# Substitutions in a minibinder against a PqqD family protein

The target is a bacterial PqqD family protein.

Target sequence: MQLTDTTTIPPQVMTRTVGNEMVILDLASGTYFGLDPVGARIWALMGEGRTLAEICDQMLEEYEVTREALEADALRLAGELEAQGLIRVRSDS

Starting binder sequence: MEEVKPSEKLKKFIKKFKELFDIFIEAYETGEEPLSEEEVKEIIEKLKELLEELEKNPDDEYINILILDVSAFLFYVEKINYERFQ

All structures and binding effects described here are computed, not measured, and may be mistaken.

## 1. E2R/A72D

Binder E2, in the N-terminal loop, forms a backbone hydrogen bond with target G34, while A72 in helix 3 only grazes target R16. With E2R/A72D the modelled interface improves, and this design becomes the reference.

R2 keeps the backbone bond, and D72 forms a salt bridge with target R16. That new charge pair is the likelier source of the gain, although neither substitution is tested alone.

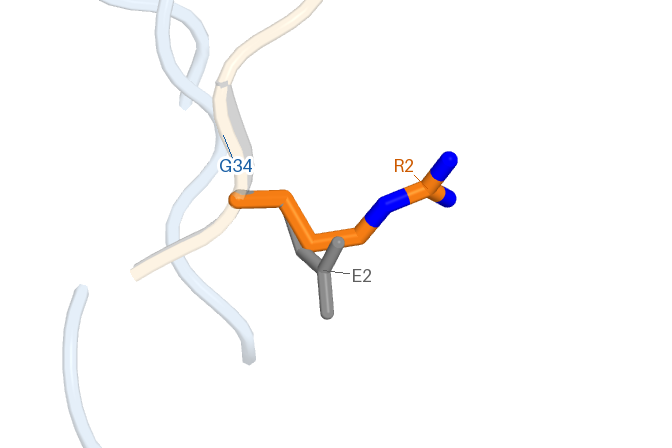
E2R beside target G34, with the old side chain in gray, the new one in orange and target residues in blue. Each close-up shows one of several predicted models, with close polar atoms joined by dashes; some don't hold up in repeat predictions, and the text doesn't count them.

## 2. E3H/I14R/F17E/F21D

Binder E3 lies against target T31 and F33. In helix 1, I14 touches target L25 and Y32, F17 touches M14 and L27, and F21 covers P11, Q12, M14 and L27. The modelled interface deteriorates sharply.

No reliable bound arrangement emerges. Placing charges against a largely nonpolar patch probably costs both hydrophobic contact and favorable hydration.

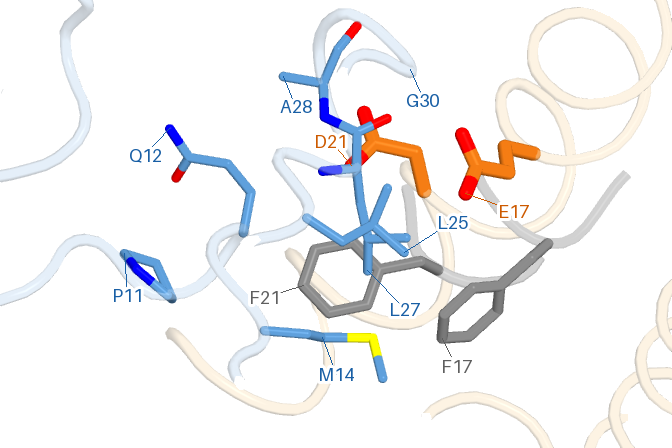
F21D and F17E near target P11, Q12, M14 and L27.

## 3. R2S/F21H

Binder R2 bonds to target G34 through its backbone, and F21 rests on target P11, Q12, M14 and L27. Here the modelled interface deteriorates.

S2 preserves the bond. H21 still meets target M14 and L27 but loses P11 and Q12, suggesting that a smaller, more polar ring covers this patch less well.

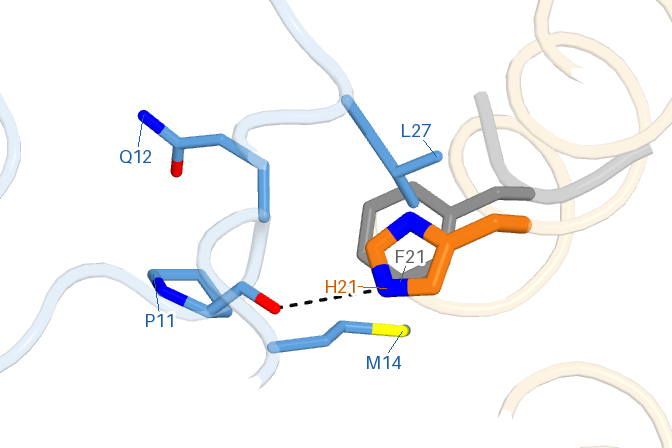
F21H with target P11, Q12, M14 and L27.

## 4. F17L/D69M

Binder F17 contacts target M14 and L27. D69, in helix 3, touches target M14 and forms a salt bridge with R16. The modelled interface is essentially unchanged, and the reference stays.

L17 keeps the same partners, while M69 spreads across target M14, T15, R16, V23, L25 and Y32. Binder F73 gains target M14, but binder I65 loses its contact with target R16, and L68 its hydrogen bond to that residue. Wider nonpolar coverage may roughly offset these losses and the missing salt bridge.

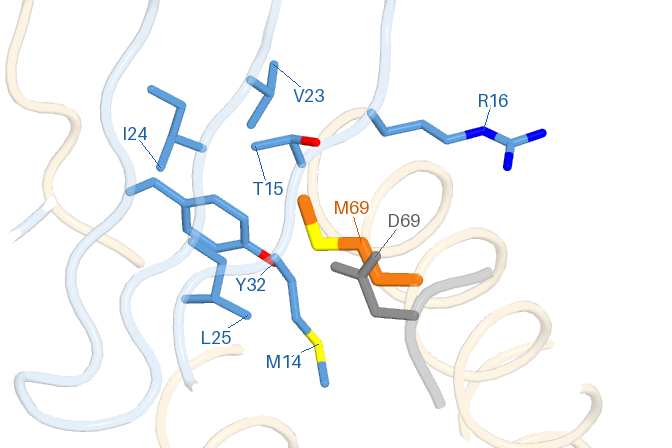
D69M among target M14, T15, R16, V23, L25 and Y32.

## 5. R2E/P6L/I65Y/D69L

In the binder's loop, R2 bonds to target G34 and P6 brushes G30. In helix 3, I65 touches target R16, V18 and V23, and D69 meets M14 and pairs with R16. Together the substitutions make the modelled interface deteriorate.

E2 keeps the backbone bond, and L6 reaches target Y32, to which the binder also gains hydrogen bonds. However, Y65 retains only target V18 and V23, L69 touches only M14 and L25, and binder L68 loses its bond to target R16. The weaker hold on that arginine may outweigh the gains.

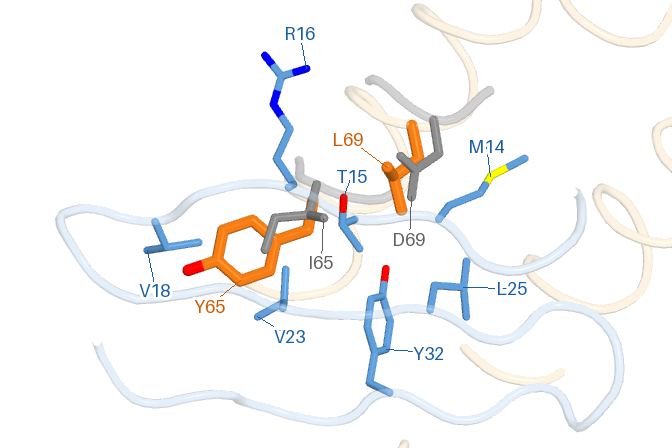
D69L and I65Y near target M14, R16, V18, V23 and L25.

## 6. V4Y/L10Y/F17L/K18H

Binder V4 and L10 both touch target Y32, with V4 also bonded to its backbone. F17 contacts target M14 and L27, and K18 lies along L27 and A28. A large deterioration of the modelled interface follows.

Y4 keeps its contacts and H18 adds a hydrogen bond to the backbone of target L27. But Y10 has no stable partner, L17 loses target M14, and binder I14 and Y62 lose target Y32 and V23, respectively. The added tyrosines may crowd the side chains gathered around target Y32.

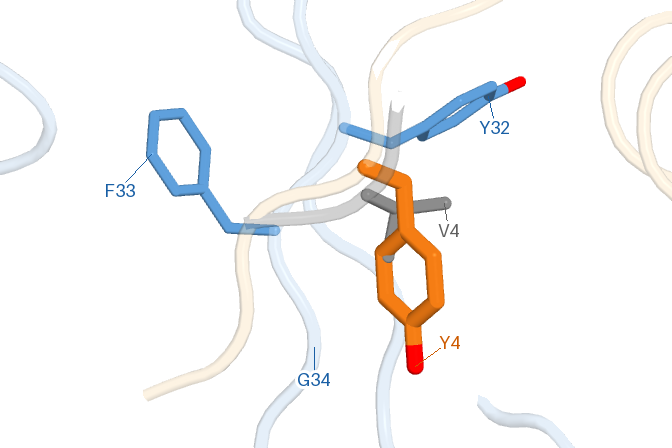
V4Y beside target Y32, F33 and G34.

## 7. V4F/F21I

Binder V4 lies against target Y32 and bonds to its backbone, while F21 spans target P11, Q12, M14 and L27. The modelled interface deteriorates markedly.

F4 adds target F33, but I21 only skims M14 and L27. Binder Y62 and I65 also lose target V23 and R16, respectively. Isoleucine probably lacks the reach and flat face needed at position 21, though the bulk of F4 may contribute.

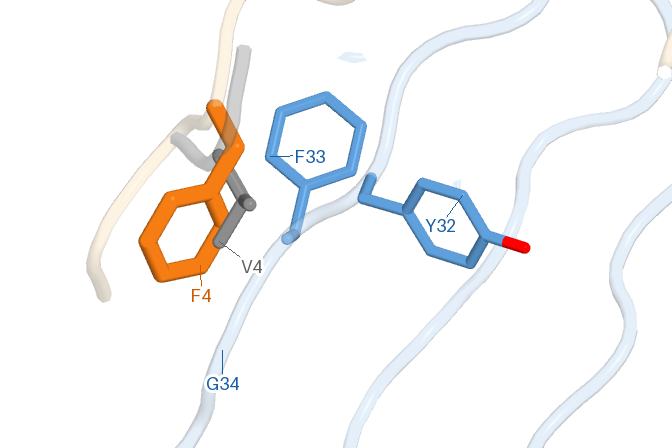
V4F with target Y32, F33 and G34.

## 8. M1R/R2L

Binder M1 nestles among target F33, L35, E80, L81 and L86, and its backbone bonds to E80. R2 makes the backbone bond to target G34. This pair causes a steep deterioration of the modelled interface.

L2 keeps its bond. R1 leaves the mostly hydrophobic pocket, instead bonding to the backbone of target G34 and forming a salt bridge with D36. These polar contacts appear to be poor compensation for an empty pocket.

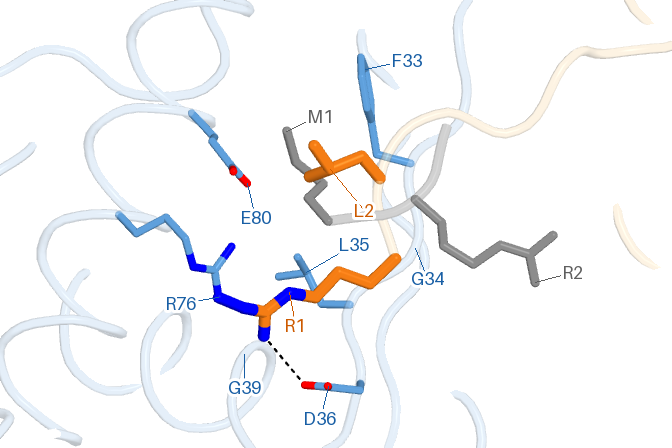
M1R and R2L near target F33, G34, L35, D36 and E80.

## 9. I65V/L68V

In helix 3, binder I65 contacts target R16, V18 and V23, while L68 touches R16 and accepts a backbone hydrogen bond from it. With valine at both positions, the modelled interface deteriorates.

Both valines still touch target R16, but V65 misses V18 and V23, and V68 lacks the hydrogen bond. Binder Y62 gains a bond to target Y32. Shorter side chains probably fit the target's strands less closely, and valine is also less favorable in a helix.

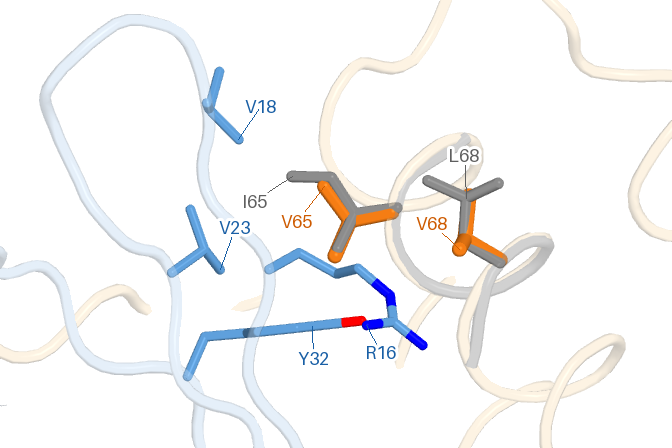
I65V and L68V facing target R16, V18 and V23.

## 10. I14V/K18P

Binder I14 touches target L25 and Y32, and K18, a helical turn later, touches L27 and A28. The modelled interface deteriorates severely.

The binder's placement becomes uncertain. Proline cannot donate a backbone hydrogen bond and probably distorts helix 1, while valine offers less nonpolar surface at position 14.

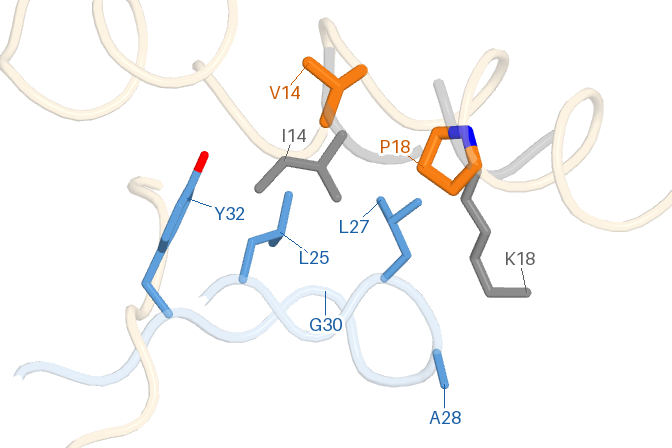
I14V and K18P, overlaid on the earlier design's pose, near target L25, L27, A28 and Y32.

## 11. R2M/E3Q/V4L/K18L

Binder R2 and V4 bond to the backbones of target G34 and Y32, with V4 also resting against Y32. E3 touches target T31 and F33, and K18 touches L27 and A28. The result is a far poorer modelled interface.

All these contacts persist, while L4 adds target F33 and binder P6 gains target Y32. The contacts do not explain the deterioration.

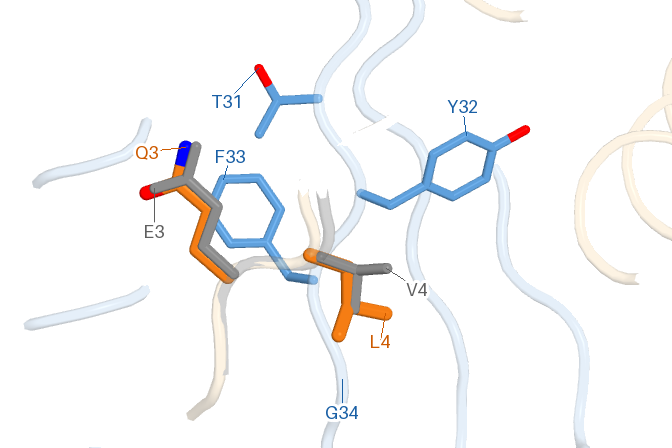
V4L and E3Q along target T31, Y32, F33 and G34.

## 12. M1L/F17M/K18A/D69F

Binder M1 fills the pocket around target F33 and L81 and bonds to E80. F17 touches target M14 and L27, K18 touches L27 and A28, and D69 meets M14 and pairs with R16. The modelled interface deteriorates.

L1 stays in the pocket without the bond, M17 keeps its partners, and A18 loses target A28. F69 covers target M14, T15, R16, V23 and L25, and helix 3 gains contacts with Y32. Binder F21, Y62 and I65 lose target M14, V23 and R16, respectively. The scattered losses may outweigh the gains, but no single substitution can be blamed.

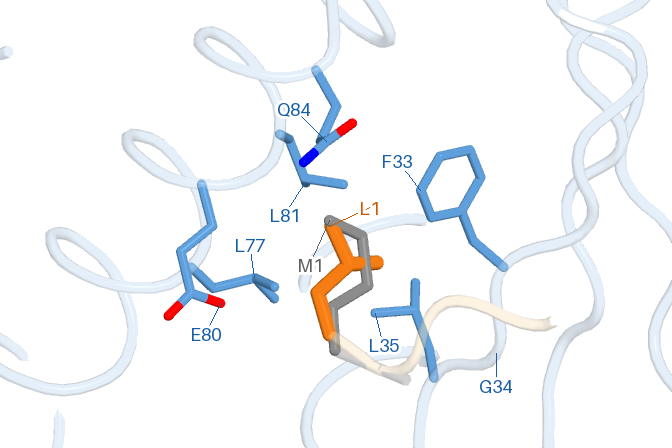
M1L among target F33, L35, E80 and L81.

## 13. V4I/P6L/L66Q/D69F

Binder V4 touches and bonds to target Y32, P6 grazes G30, and L66 lightly brushes L25 and Y32. D69 contacts target M14 and pairs with R16. The modelled interface improves, making this design the new reference.

I4 adds target F33, L6 reaches Y32, and Q66 hydrogen-bonds to Y32. F69 spans target M14, T15, R16, V23, L25 and Y32, while binder D72 still supplies a salt bridge to target R16. Binder F17 gains target L25, although K18, F21 and Y62 lose target A28, M14 and V23, respectively.

Closer enclosure of target Y32 plausibly explains the gain. L6 and F69 each also occur in a poorer design, so the credit belongs to the combination.

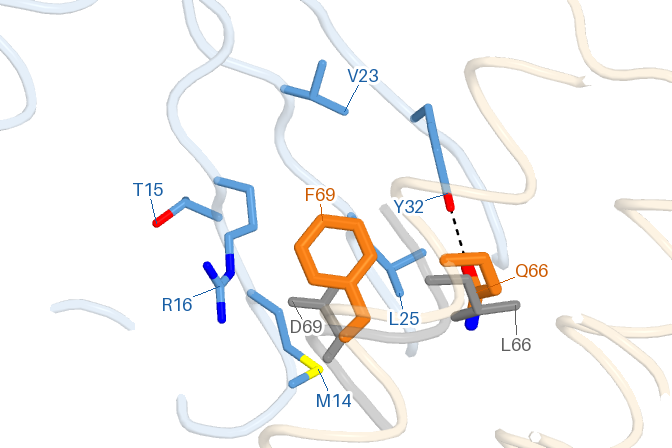
D69F and L66Q with target M14, R16, V23, L25 and Y32.

## 14. I14M/K18S/F21L/E29P

Along helix 1, binder I14 touches target L25, G30 and Y32, K18 touches L27, F21 touches Q12 and L27, and E29 grazes P11. Against the new reference, the modelled interface deteriorates greatly.

M14 of the binder keeps the same partners, but S18 and P29 make no lasting contact, and L21 retains only target L27. Binder M1 and L10 lose target Q84 and Y32, respectively. Reduced coverage around target L27 is a likely cause, and proline may also disturb the helix.

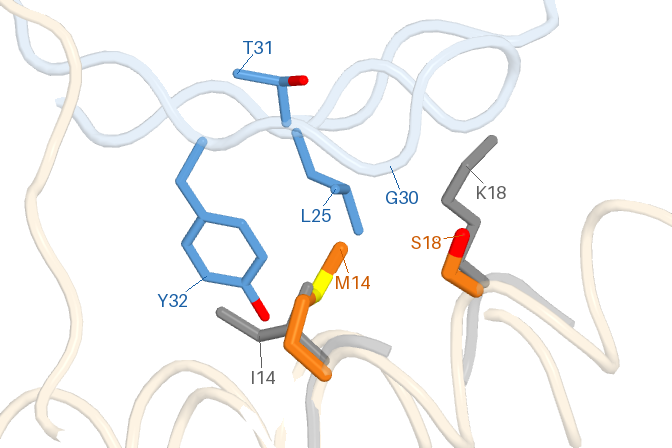
I14M and K18S near target L25, G30 and Y32, with the old binder overlaid on the new pose.

## 15. F21Y/I23A/F69D/D72A

Binder F21 contacts target Q12 and L27, while I23 has no consistent target partner. F69 covers the target's strands from M14 to Y32, and D72 pairs with R16. The modelled interface undergoes a large deterioration.

Y21 adds target M14 and a bond to the backbone of P11, and A23 stays off the interface. D69 touches target M14, pairs with R16 and bonds to Y32, whereas binder Q66 loses its bond and A72 scarcely reaches target R16. Despite some gains by binder K18 and I65, moving the acid back to position 69 probably sacrifices too much nonpolar coverage.

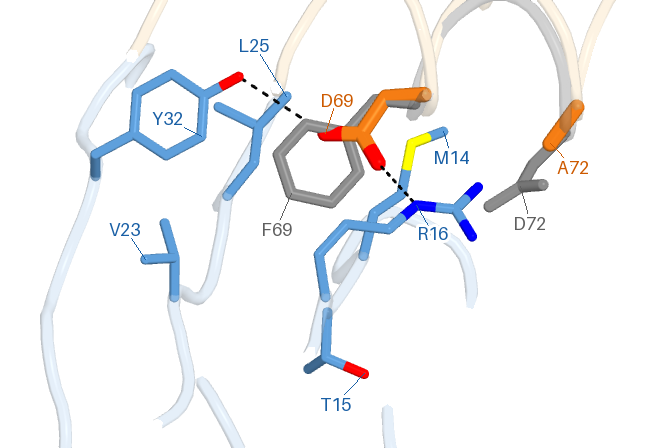
F69D and D72A near target M14, R16, V23, L25 and Y32.

## 16. L10A/F73S

Binder L10 in helix 1 rests against target Y32, and F73 in helix 3 makes only glancing contact with target M14. Again the modelled interface deteriorates sharply.

A10 loses target Y32, as does the hydrogen bond from binder Q66, while S73 remains marginal. Binder K18 and F21 regain target A28 and M14, respectively. Leucine probably helps enclose target Y32, and F73 may support the binder's own fold.

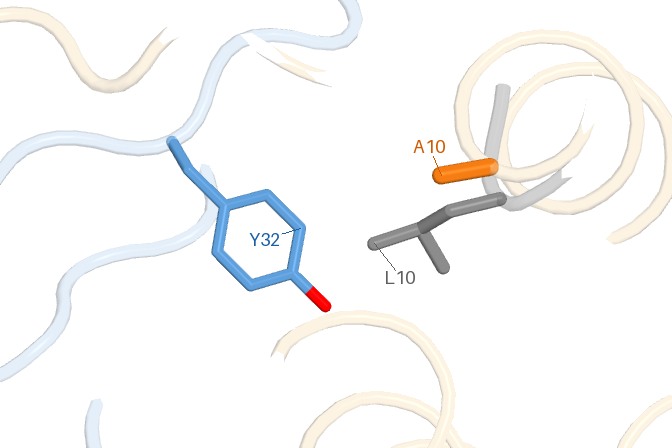
L10A beside target Y32.

## 17. F21K/F69I

Binder F21 touches target Q12 and L27, and F69 contacts target M14, T15, R16, V23, L25 and Y32. Replacing both rings makes the modelled interface deteriorate drastically.

The prediction yields no dependable binding mode. A charge beside target L27 and a shorter, branched side chain over the strands probably weaken both patches at once.

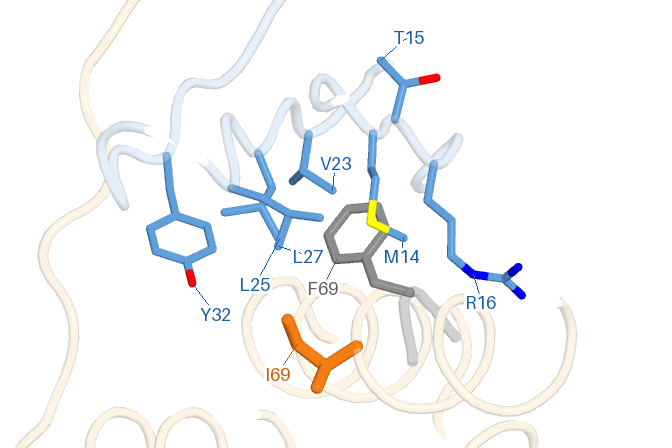
F69I among target M14, R16, V23, L25 and Y32.

## What the predictions favor

The best design is the reference from step 13. It carries E2R/V4I/P6L/L66Q/D69F/A72D, and its confidently modelled interface is greatly improved over the starting one.

Final binder sequence: MREIKLSEKLKKFIKKFKELFDIFIEAYETGEEPLSEEEVKEIIEKLKELLEELEKNPDDEYINIQILFVSDFLFYVEKINYERFQ

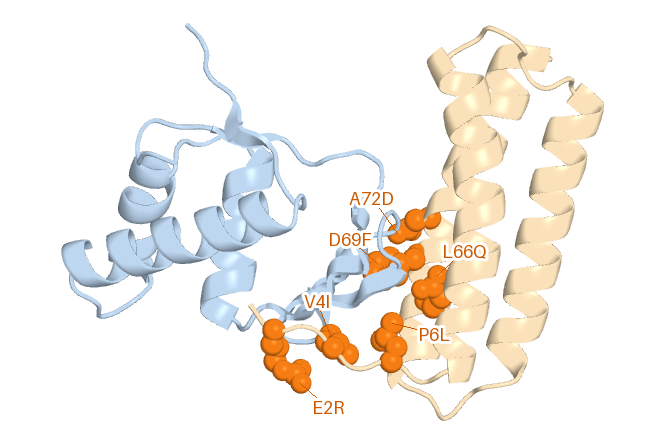
The whole final complex, with the target in pale blue, the binder in pale orange and side chains that differ from the start as orange spheres.

Every step combines substitutions, so preferences at single positions are inferences. In the binder's N-terminal loop, the predictions favor methionine at position 1, filling the pocket of target F33, L35, L81 and L86. Positions 2 and 4 bond to target G34 and Y32 through the backbone, whichever side chain is tried. Valine or isoleucine suits position 4, whereas leucine and aromatic residues appear there only in much poorer designs.

Target Y32 is best surrounded by aliphatic binder residues I4, L6, L10 and I14, together with Y62 and a hydrogen bond from Q66. Helix 1 covers target M14, L25 and L27 with a nonpolar residue at position 17, the long side chain of K18 and phenylalanine at 21. Every design that replaces F21 fares worse.

In helix 3, the predictions favor I65 against target V18 and V23, L68 against R16, and a broad nonpolar side chain at 69, with phenylalanine in the best design. An aspartate at 72 can then pair with target R16, leaving position 69 free to cover the strands.

The predictions disfavor charges at binder positions 1, 14, 17 and 21, prolines in helix 1, and shortened side chains at 10, 18, 65 and 68. New salt bridges or hydrogen bonds appear to be a poor trade when they cost hydrophobic coverage.